# A nanobody against a DnaD domain-containing protein

The target is a DnaD domain-containing protein from Bacillota, or possibly one domain of it: MAKKDPWNEPWFNQVAWLFAHLEDLHLDAREALIALLILDANAHNLPISPEVFAAKAKISEEEVDTIFNILSSRGYLKIDVVQGKVCFLMDGLMKNANPSGVSLSKSIISDFEEEFGRDLSVFEMQKILDLCETFGERQVVCALNEAVVYDKKSLNYIENVLVSWRNKGLSTEELESGKR

The starting binder is a 125-residue nanobody: EVQLVESGGGLVEAGGSLRLSCVASGLASGLFSYAWFRQVPGQEREFVSHINLLMGLTYYADSVKGRFTISRDNAKNAMYLQMNELKPDDTAVYYCAASRPYGVNRDDPSQYDFWGQGTQVTVSS

In silico complex, binder last:
């Protein structure tokens, strides 16, 4: 087993964890409240009800549905059928929490903002953080420089470059020396 | 593998009505959202309607609100698009599509995993 995740252990307090890690997650106040309501419903074996959640959050059922889609698109929520029951799985909160977003070097975000000629959205910053975790900050800087050389200033392009270099088996030192 | 088969297209006079059907096979119902898209040759697929089968909520493009109604029949594993007050601008090939219930942009055809073959709707003026 590559990783033991305590999320589903009987002793693990998911609600307390979420409160303790709100700053590590891309959640606004409504999204956090809906996430808490899902965790509370799961903990008490209560059905997930858009009507009930809408009433508690004082928003429309359509807004609850939109928030479910947002949580799913961010990898926080997964819906699955387990033993014939629809389950709202939230272990993605822990898996996709980004404490390194607090520790990310200001210079790499500044480099991207400088080269892109604009401020980055929170989603774009998170993508850069994810790339840094996957490939290492040094390789991500190399890929940014490559994107600048070819005037291909998009995160999708940069990700494709990083994947290509990994498929070629290039080391960080080789990439820094200009080998491609 | 999920398979989607559309039916119910045809020629209709402006102001008339048509009901499209989409029958799904090869997957348990209730885990998907379903949508209708339409396409005129030489143009991109245009979002028409979406139903989230898990929560039962429905969504419509502004151009069809109040005229089109999406619905389902779980017993037949079928989805329907009731099209009323049809206009010549509604002429297109209509496609049934399915995706996971959440984590997709409803309007984006590239995020739908399964597609039907399409059915032609022609509205005469």
């Amino acid at each position: 087993m590559a990783k033991k995740d305590p999320w589903n252990e009987p002793w693990f307090n998911q609600v307390a964890w979420l409160f303790a890690h709100l700053e590590d997650l891309h959640l606004d106040a409504r999204e956090a409240l809906i996430a808490l309501l899902i965790l509370d419903a799961n903990a008490h074996n209560l059905p997930i009800s858009p009507e009930v959640f809408a009433a508690k959050a004082k928003i429309s059922e359509e807004e609850v549905d939109t928030i479910f889609n947002i949580l799913s698109s961010r990898g926080y929520l997964k819906i699955d059928v387990v033993q014939g029951k629809v389950c709202f799985l939230m272990d993605g909160l822990m898996k996709n929490a980004n404490p390194s977003g607090v520790s990310l070097s200001k210079s790499i975000i500044s480099d991207f903002e400088e080269e892109f000629g604009r401020d980055l959205s929170v989603f774009e910053m998170q993508k850069i953080l994810d790339l840094c975790e996957t490939f290492g900050e040094r390789q991500v800087v190399c890929a940014l420089n490559e994107a600048v050389v070819y005037d291909k200033k998009s995160l999708n392009y940069i990700e494709n470059v990083l994947v290509s270099w990994r498929n070629k088996g290039l080391s960080t030192e080789e990439l820094e020396s200009g080998k491609r | 593998e999920v398979q989607l088969v559309e039916s119910g297209g045809g020629l209709v006079e402006a102001g008339g009505s048509l009901r499209l059907s989409c029958v799904a096979s090869g997957l348990a119902s209730g885990l998907f959202s379903y949508a209708w898209f339409r396409q005129v040759p030489g143009q991109e697929r245009e979002f028409v309607s979406h139903i989230n089968l898990l929560m039962g909520l429905t969504y419509y493009a502004d151009s069809v609100k109040g005229r089109f109604t999406i619905s389902r029949d779980n017993a037949k594993n079928a989805m329907y698009l009731q099209m009323n007050e049809l206009k010549p601008d509604d002429t297109a090939v209509y496609y049934c599509a399915a995706s996971r219930p959440y984590g997709v942009n409803r309007d984006d055809p590239s995020q739908y995993d399964f597609w039907g073959q399409g059915t032609q709707v022609t509205v005469s003026s």

The site has two characters. A helical face of the target presents the acidic E61, E62 and D65, followed by T66, N69, S72 and S73. Beside it lies a hydrophobic patch made of I48, P50, F68 and the strand residues I79, V81, V86 and F88. The nanobody spans both, chiefly with CDR2 and CDR3. Numbering runs sequentially along each chain and follows no antibody scheme.

The structures here are computed, and every change in binding reflects how a structure prediction model rates the interface, so nothing has been measured. Each design is made from the best one so far, the baseline, and compared with it.

## The loops around the target's D65

The first design combines L31I, N52Y and Y102N. The binder's L31 rests on the target's V81, and its N52 hydrogen-bonds to the target's D65. Its Y102 also bonds to D65 while lying against F68, N69 and I79. Given these mutations, the variant is expected to fall far short of the baseline in binding. The model cannot place it reliably. Losing both original partners of D65 is a plausible cause, though the mutations cannot be separated.

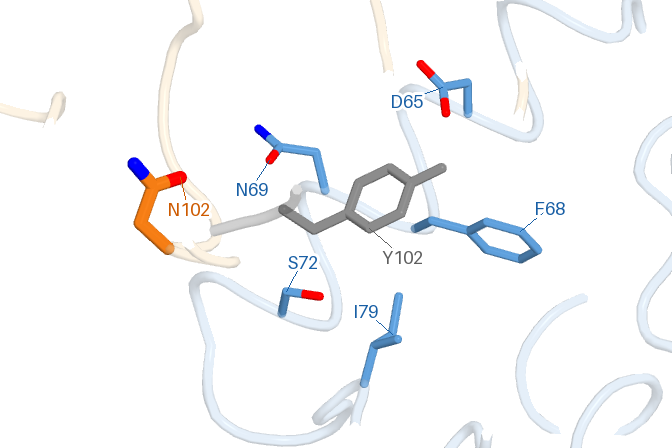
Y102N on the baseline pose near the target's D65, F68, N69 and I79, with the old side chain gray, the new one orange and target residues blue. The close-ups each come from a single predicted structure, whose polar contacts are dashed; the text counts only contacts that most of the models share.

Next come L54D, Y59F and Y102F. The binder's L54 sits against the target's I79, V86 and F88, while Y59 lies on the target's E62 and, like Y102, hydrogen-bonds to D65. Together the mutations render the binder far less potent in the prediction, with no dependable docking. Phenylalanine keeps each ring but lacks the hydroxyl, and aspartate brings charge to a greasy surface. Either kind of change could be responsible.

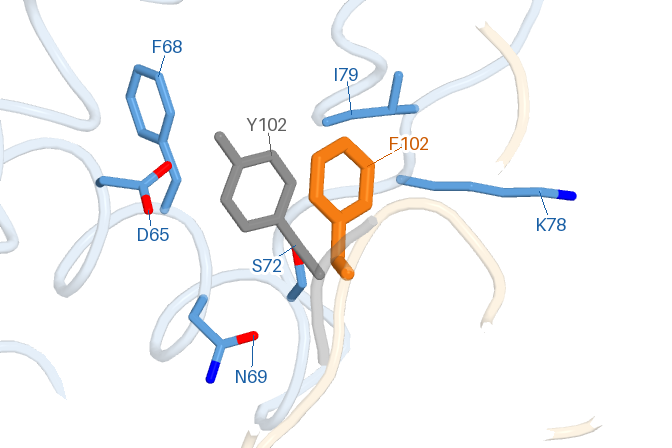
Y102F on the baseline pose, with the target's D65, F68, N69 and I79.

L57I alters a CDR2 leucine that leans on the target's E61 and D65. This mutation improves predicted affinity, and the design becomes the baseline. The isoleucine keeps the D65 contact and drops the one with E61, so the contacts do not explain the gain. A β-branched side chain may simply suit the local backbone better.

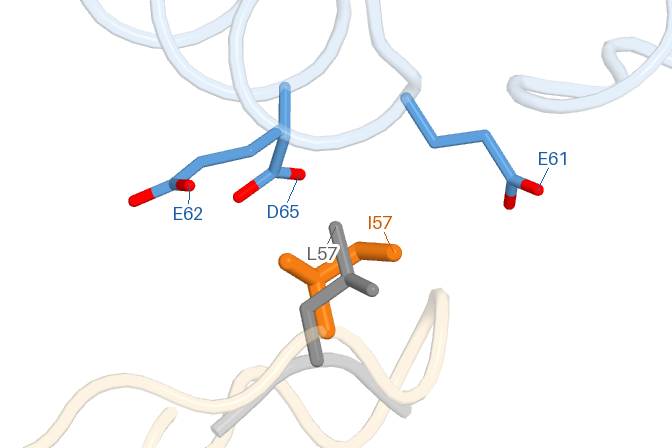
L57I beside the target's E61, E62 and D65.

R106K changes a CDR3 arginine that only grazes the target's T66 and N69. The model classes it as affinity-reducing, and the arginine stays. Lysine makes no lasting contact with the target. The charge is unchanged, so arginine's longer reach and broader hydrogen-bonding group may be what counts.

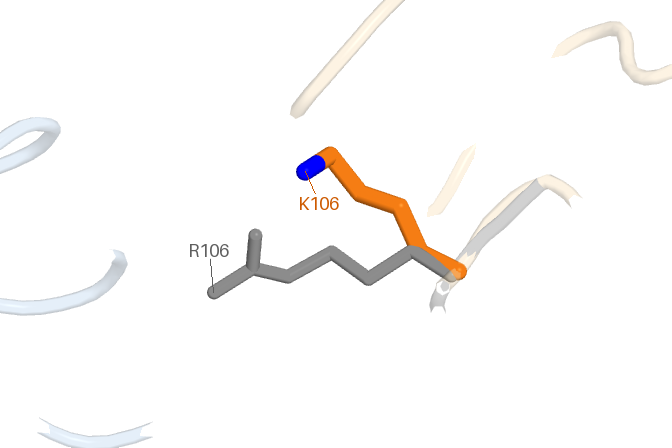
R106K, with the old binder overlaid on the new pose and no target residue close enough to draw.

Y102M, on its own, replaces the tyrosine that bonds to the target's D65 and covers F68, N69 and I79. The variant is expected to bind far more weakly than the baseline, and its placement becomes uncertain. Here the loss belongs to position 102 alone. Methionine is hydrophobic but offers neither a flat ring nor a hydroxyl, which suggests that grease alone cannot serve where the acidic helix meets the patch.

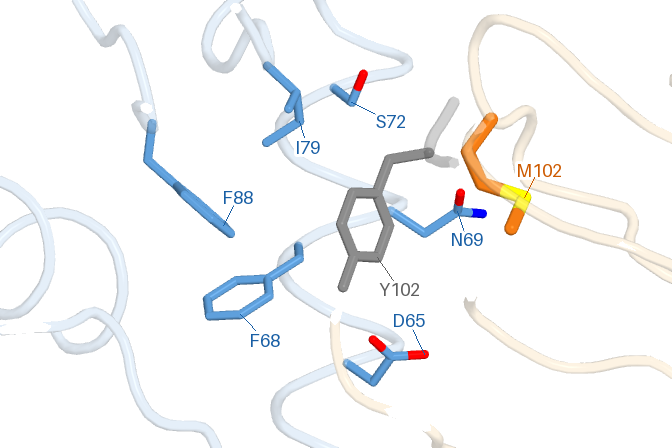
Y102M on the baseline pose among the target's D65, F68, N69, I79 and F88.

## The hydrophobic patch and the neighbouring helix

L31M, N52H and P101I arrive together. In the baseline, the binder's L31 touches the target's V81 and V86, N52 bonds to D65, and P101 rests on I79. The combination makes the binder much less potent by prediction, and no trustworthy complex emerges. Removing proline could loosen the loop just before Y102, and histidine may not reproduce asparagine's bond, but no single mutation can be blamed.

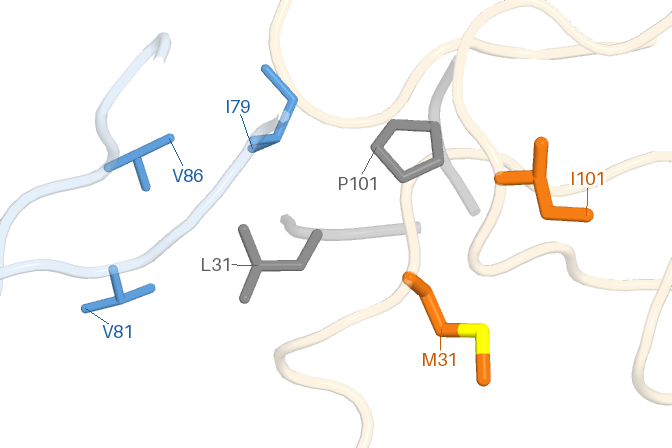
P101I and L31M on the baseline pose, with the target's I79, V81 and V86.

M55I changes the CDR2 methionine that lies against the target's P50 and F88. It weakens computed affinity and is dropped. The pose shifts: isoleucine touches P50 and F68 but not F88, and the binder's L54 loses F88 as well. A shorter side chain, branched near the backbone, probably cannot fill this space without moving the loop.

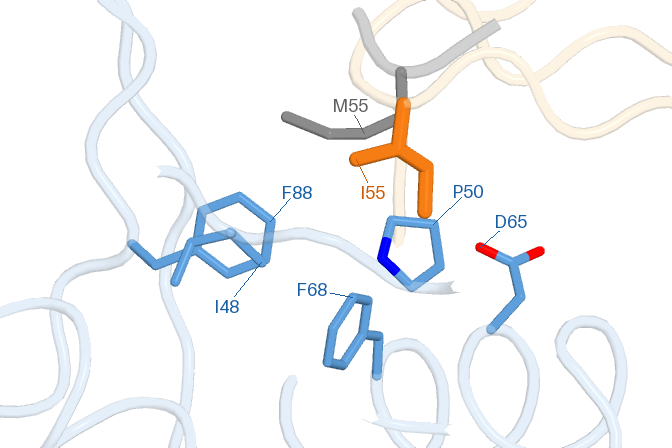
M55I among the target's I48, P50, F68 and F88, with the old binder overlaid on the new pose.

Y102P, G103S and V104N rewrite the tip of CDR3, where the tyrosine engages the target's D65, F68, N69 and I79 and the next two residues bond to N69 through their backbone. The predicted effect is strongly affinity-reducing, with no well-defined binding mode. Losing the tyrosine could be enough, judging by Y102M, and both proline and the removal of glycine may also distort the turn.

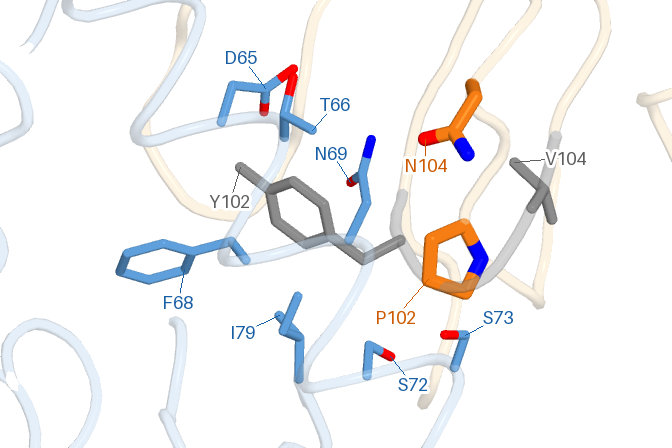
Y102P and V104N along the target's D65, F68, N69, S72 and S73.

M55F returns to the methionine against the target's P50 and F88. With this mutation, the variant is expected to surpass the baseline in binding, and it is carried forward. Phenylalanine keeps those contacts and adds the target's I48 and F68. Its broad ring likely fills the hydrophobic space more completely than either methionine or isoleucine.

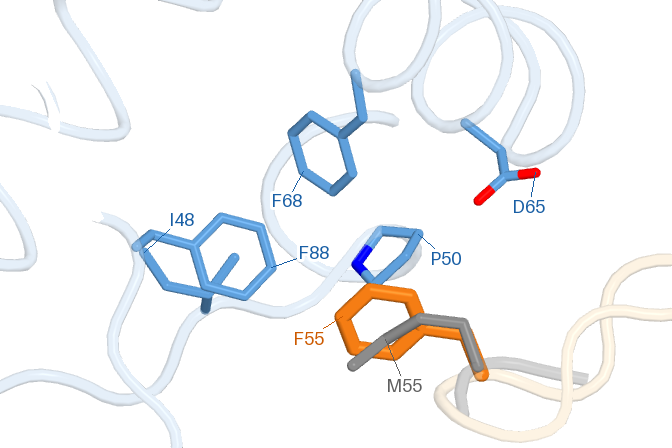
M55F with the target's I48, P50, F68 and F88, the old binder overlaid on the new pose.

## The polar face and the loop supports

The next design carries Y59L, G103S and V104H. The binder's Y59 lies on the target's E62 and hydrogen-bonds to its backbone and to D65, while G103 and V104 make backbone bonds to N69. These mutations leave the binder far less potent in the model, and the baseline stands. The pose moves, and leucine only brushes E62. Serine keeps the N69 bond, whereas histidine gives it up, bonding to the target's S73 and touching D119. The new contacts apparently do not make up for the lost polar anchors.

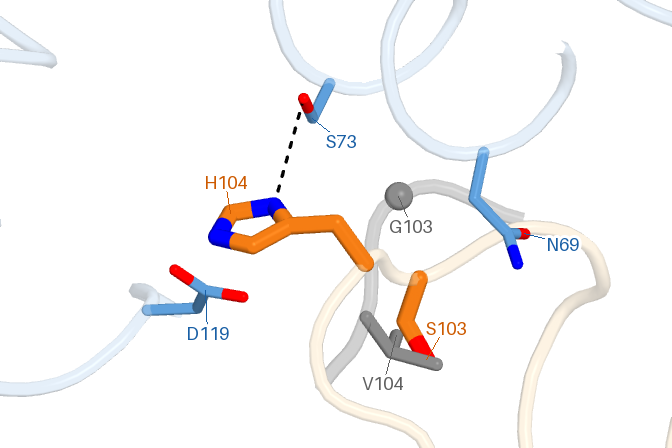
V104H and G103S near the target's N69, S73 and D119, with the old binder overlaid on the new pose.

Y59R, V104Y and N105D revisit the tyrosine against the target's E62 and D65 and the valine whose backbone bonds to N69, along with an asparagine that has no steady contact. The set improves predicted affinity, and all three mutations enter the baseline. Arginine forms a salt bridge with E62, the new tyrosine preserves the backbone bond to N69, and aspartate stays off the target. Charge pairing with the acidic helix is an attractive explanation, but this design does not isolate it.

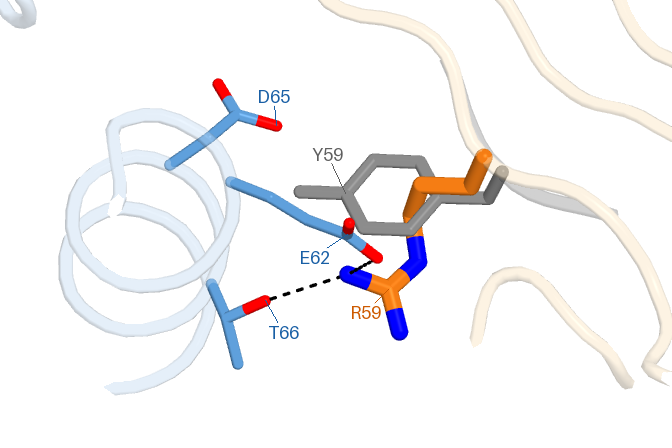
Y59R facing the target's E62, D65 and T66.

Y34M, S99N and R100K change binder residues in CDR1 and CDR3 that have no persistent contact with the target. The model classes the combination as affinity-enhancing, and it becomes the baseline. The replacements make no steady contact either, so the interface offers no direct explanation. They may help support the loops in their bound shape.

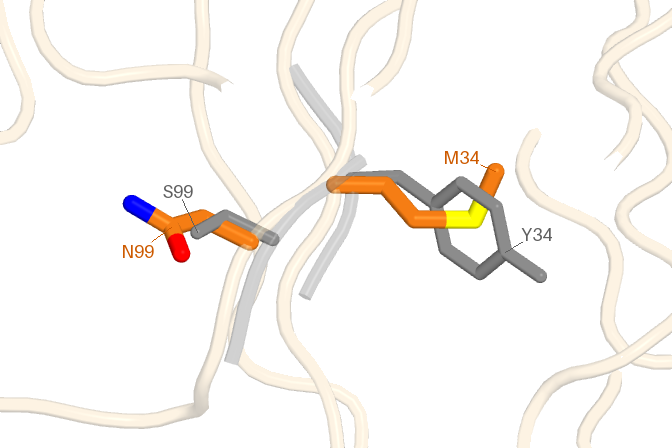
Y34M and S99N, with no target residue close enough to draw.

G103T replaces the glycine whose backbone bonds to the target's N69. Given this change, the variant is expected to bind far less well than the baseline. The bond survives, but the binder's Y102 no longer lies snugly against the target's D65, and its L31 loses V86. A side chain here probably crowds or reshapes the turn, which would also fit the poor predictions for both designs containing G103S.

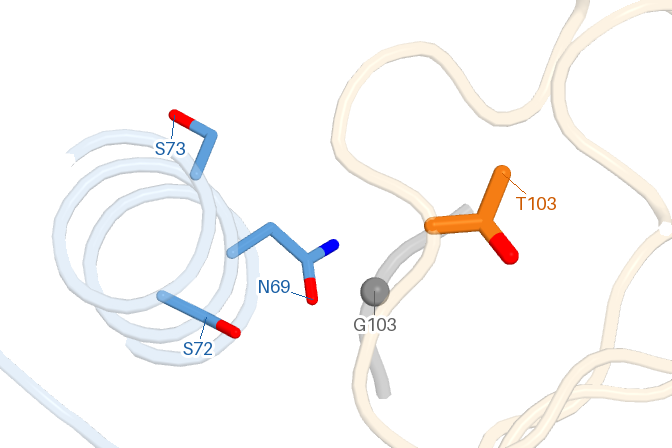
G103T next to the target's N69, S72 and S73.

## The strands and their surroundings

L54N swaps the CDR2 leucine lying on the target's V86 and F88 for a polar residue of similar size. It renders the binder less potent in the prediction and is not kept. Asparagine retains only a glancing contact with V86. An amide likely gains little from this nonpolar surface, and the same reasoning would apply to the earlier L54D.

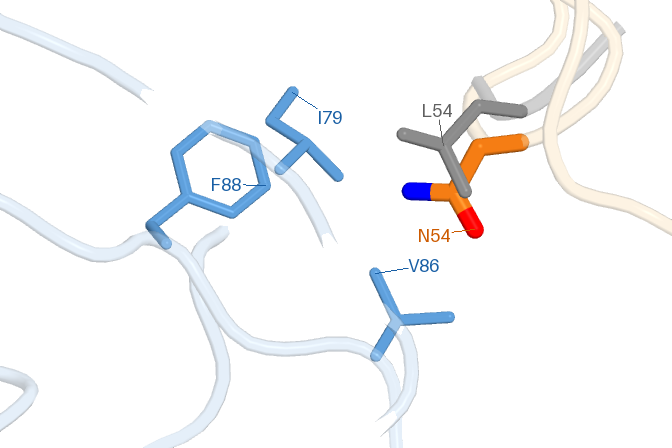
L54N over the target's I79, V86 and F88.

R59D, P101F and Y102V change the arginine resting on the target's E62, the proline that now just skims N69 and I79, and the tyrosine spanning D65, F68, N69 and I79. Computed affinity weakens sharply, and the model finds no convincing placement. Aspartate would face an acidic helix, and valine has neither tyrosine's reach nor its hydroxyl. Both are plausible causes, and the part played by P101F is unknown.

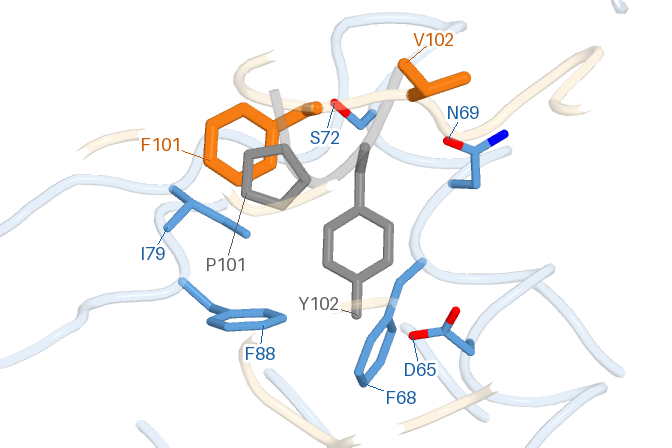
Y102V and P101F on the baseline pose, with the target's D65, F68, N69, I79 and F88.

F55R replaces the ring nestled among the target's I48, P50, F68 and F88. It is predicted to be strongly affinity-reducing, and the binder's position is no longer well determined. Arginine is large, but burying its charge among these side chains is probably costly. Across the residues tried here, nonpolar bulk seems to matter more than size alone.

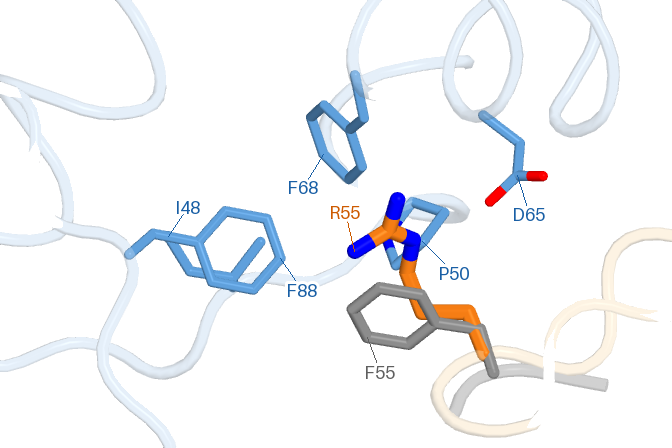
F55R on the baseline pose among the target's I48, P50, F68 and F88.

## What the target wants

The best design is the baseline that emerges from Y34M, S99N and R100K, and it also carries L57I, M55F, Y59R, V104Y and N105D. Its interface is modelled with confidence, and its predicted binding is far better than that of the start.

Its sequence is: EVQLVESGGGLVEAGGSLRLSCVASGLASGLFSMAWFRQVPGQEREFVSHINLLFGITRYADSVKGRFTISRDNAKNAMYLQMNELKPDDTAVYYCAANKPYGYDRDDPSQYDFWGQGTQVTVSS

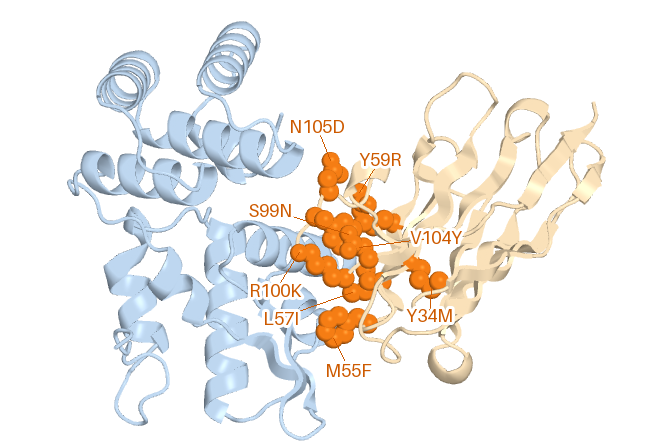
The final complex, with the target pale blue, the binder pale orange and side chains that differ from the start shown as orange spheres.

On the hydrophobic patch, the predictions favor nonpolar side chains. The binder's F55 fits among the target's I48, P50, F68 and F88, with L54 on V86 and F88 and L31 on V81 and V86. Isoleucine is preferred to leucine at binder position 57, where it ends up against the target's P50, E61, E62 and D65.

Along the helix, they favor tyrosine at binder position 102, bonding to the target's D65 while covering F68, N69 and I79. Glycine should follow it, in a turn that offers the backbone of 103 and 104 to the target's N69; the backbone of Y104 also reaches S73. Arginines suit the acidic face. In the final model the binder's R106 forms a salt bridge with the target's D65 and a hydrogen bond to T66, and R59 lies against E62, although its benefit is never tested alone.

The predictions argue against replacing the binder's Y102, adding a side chain at 103, putting a polar residue at 54, using a charged or short branched one at 55, and trading R106 for lysine. Less certainly, they also discourage an acid at binder position 59, opposite the target's E62.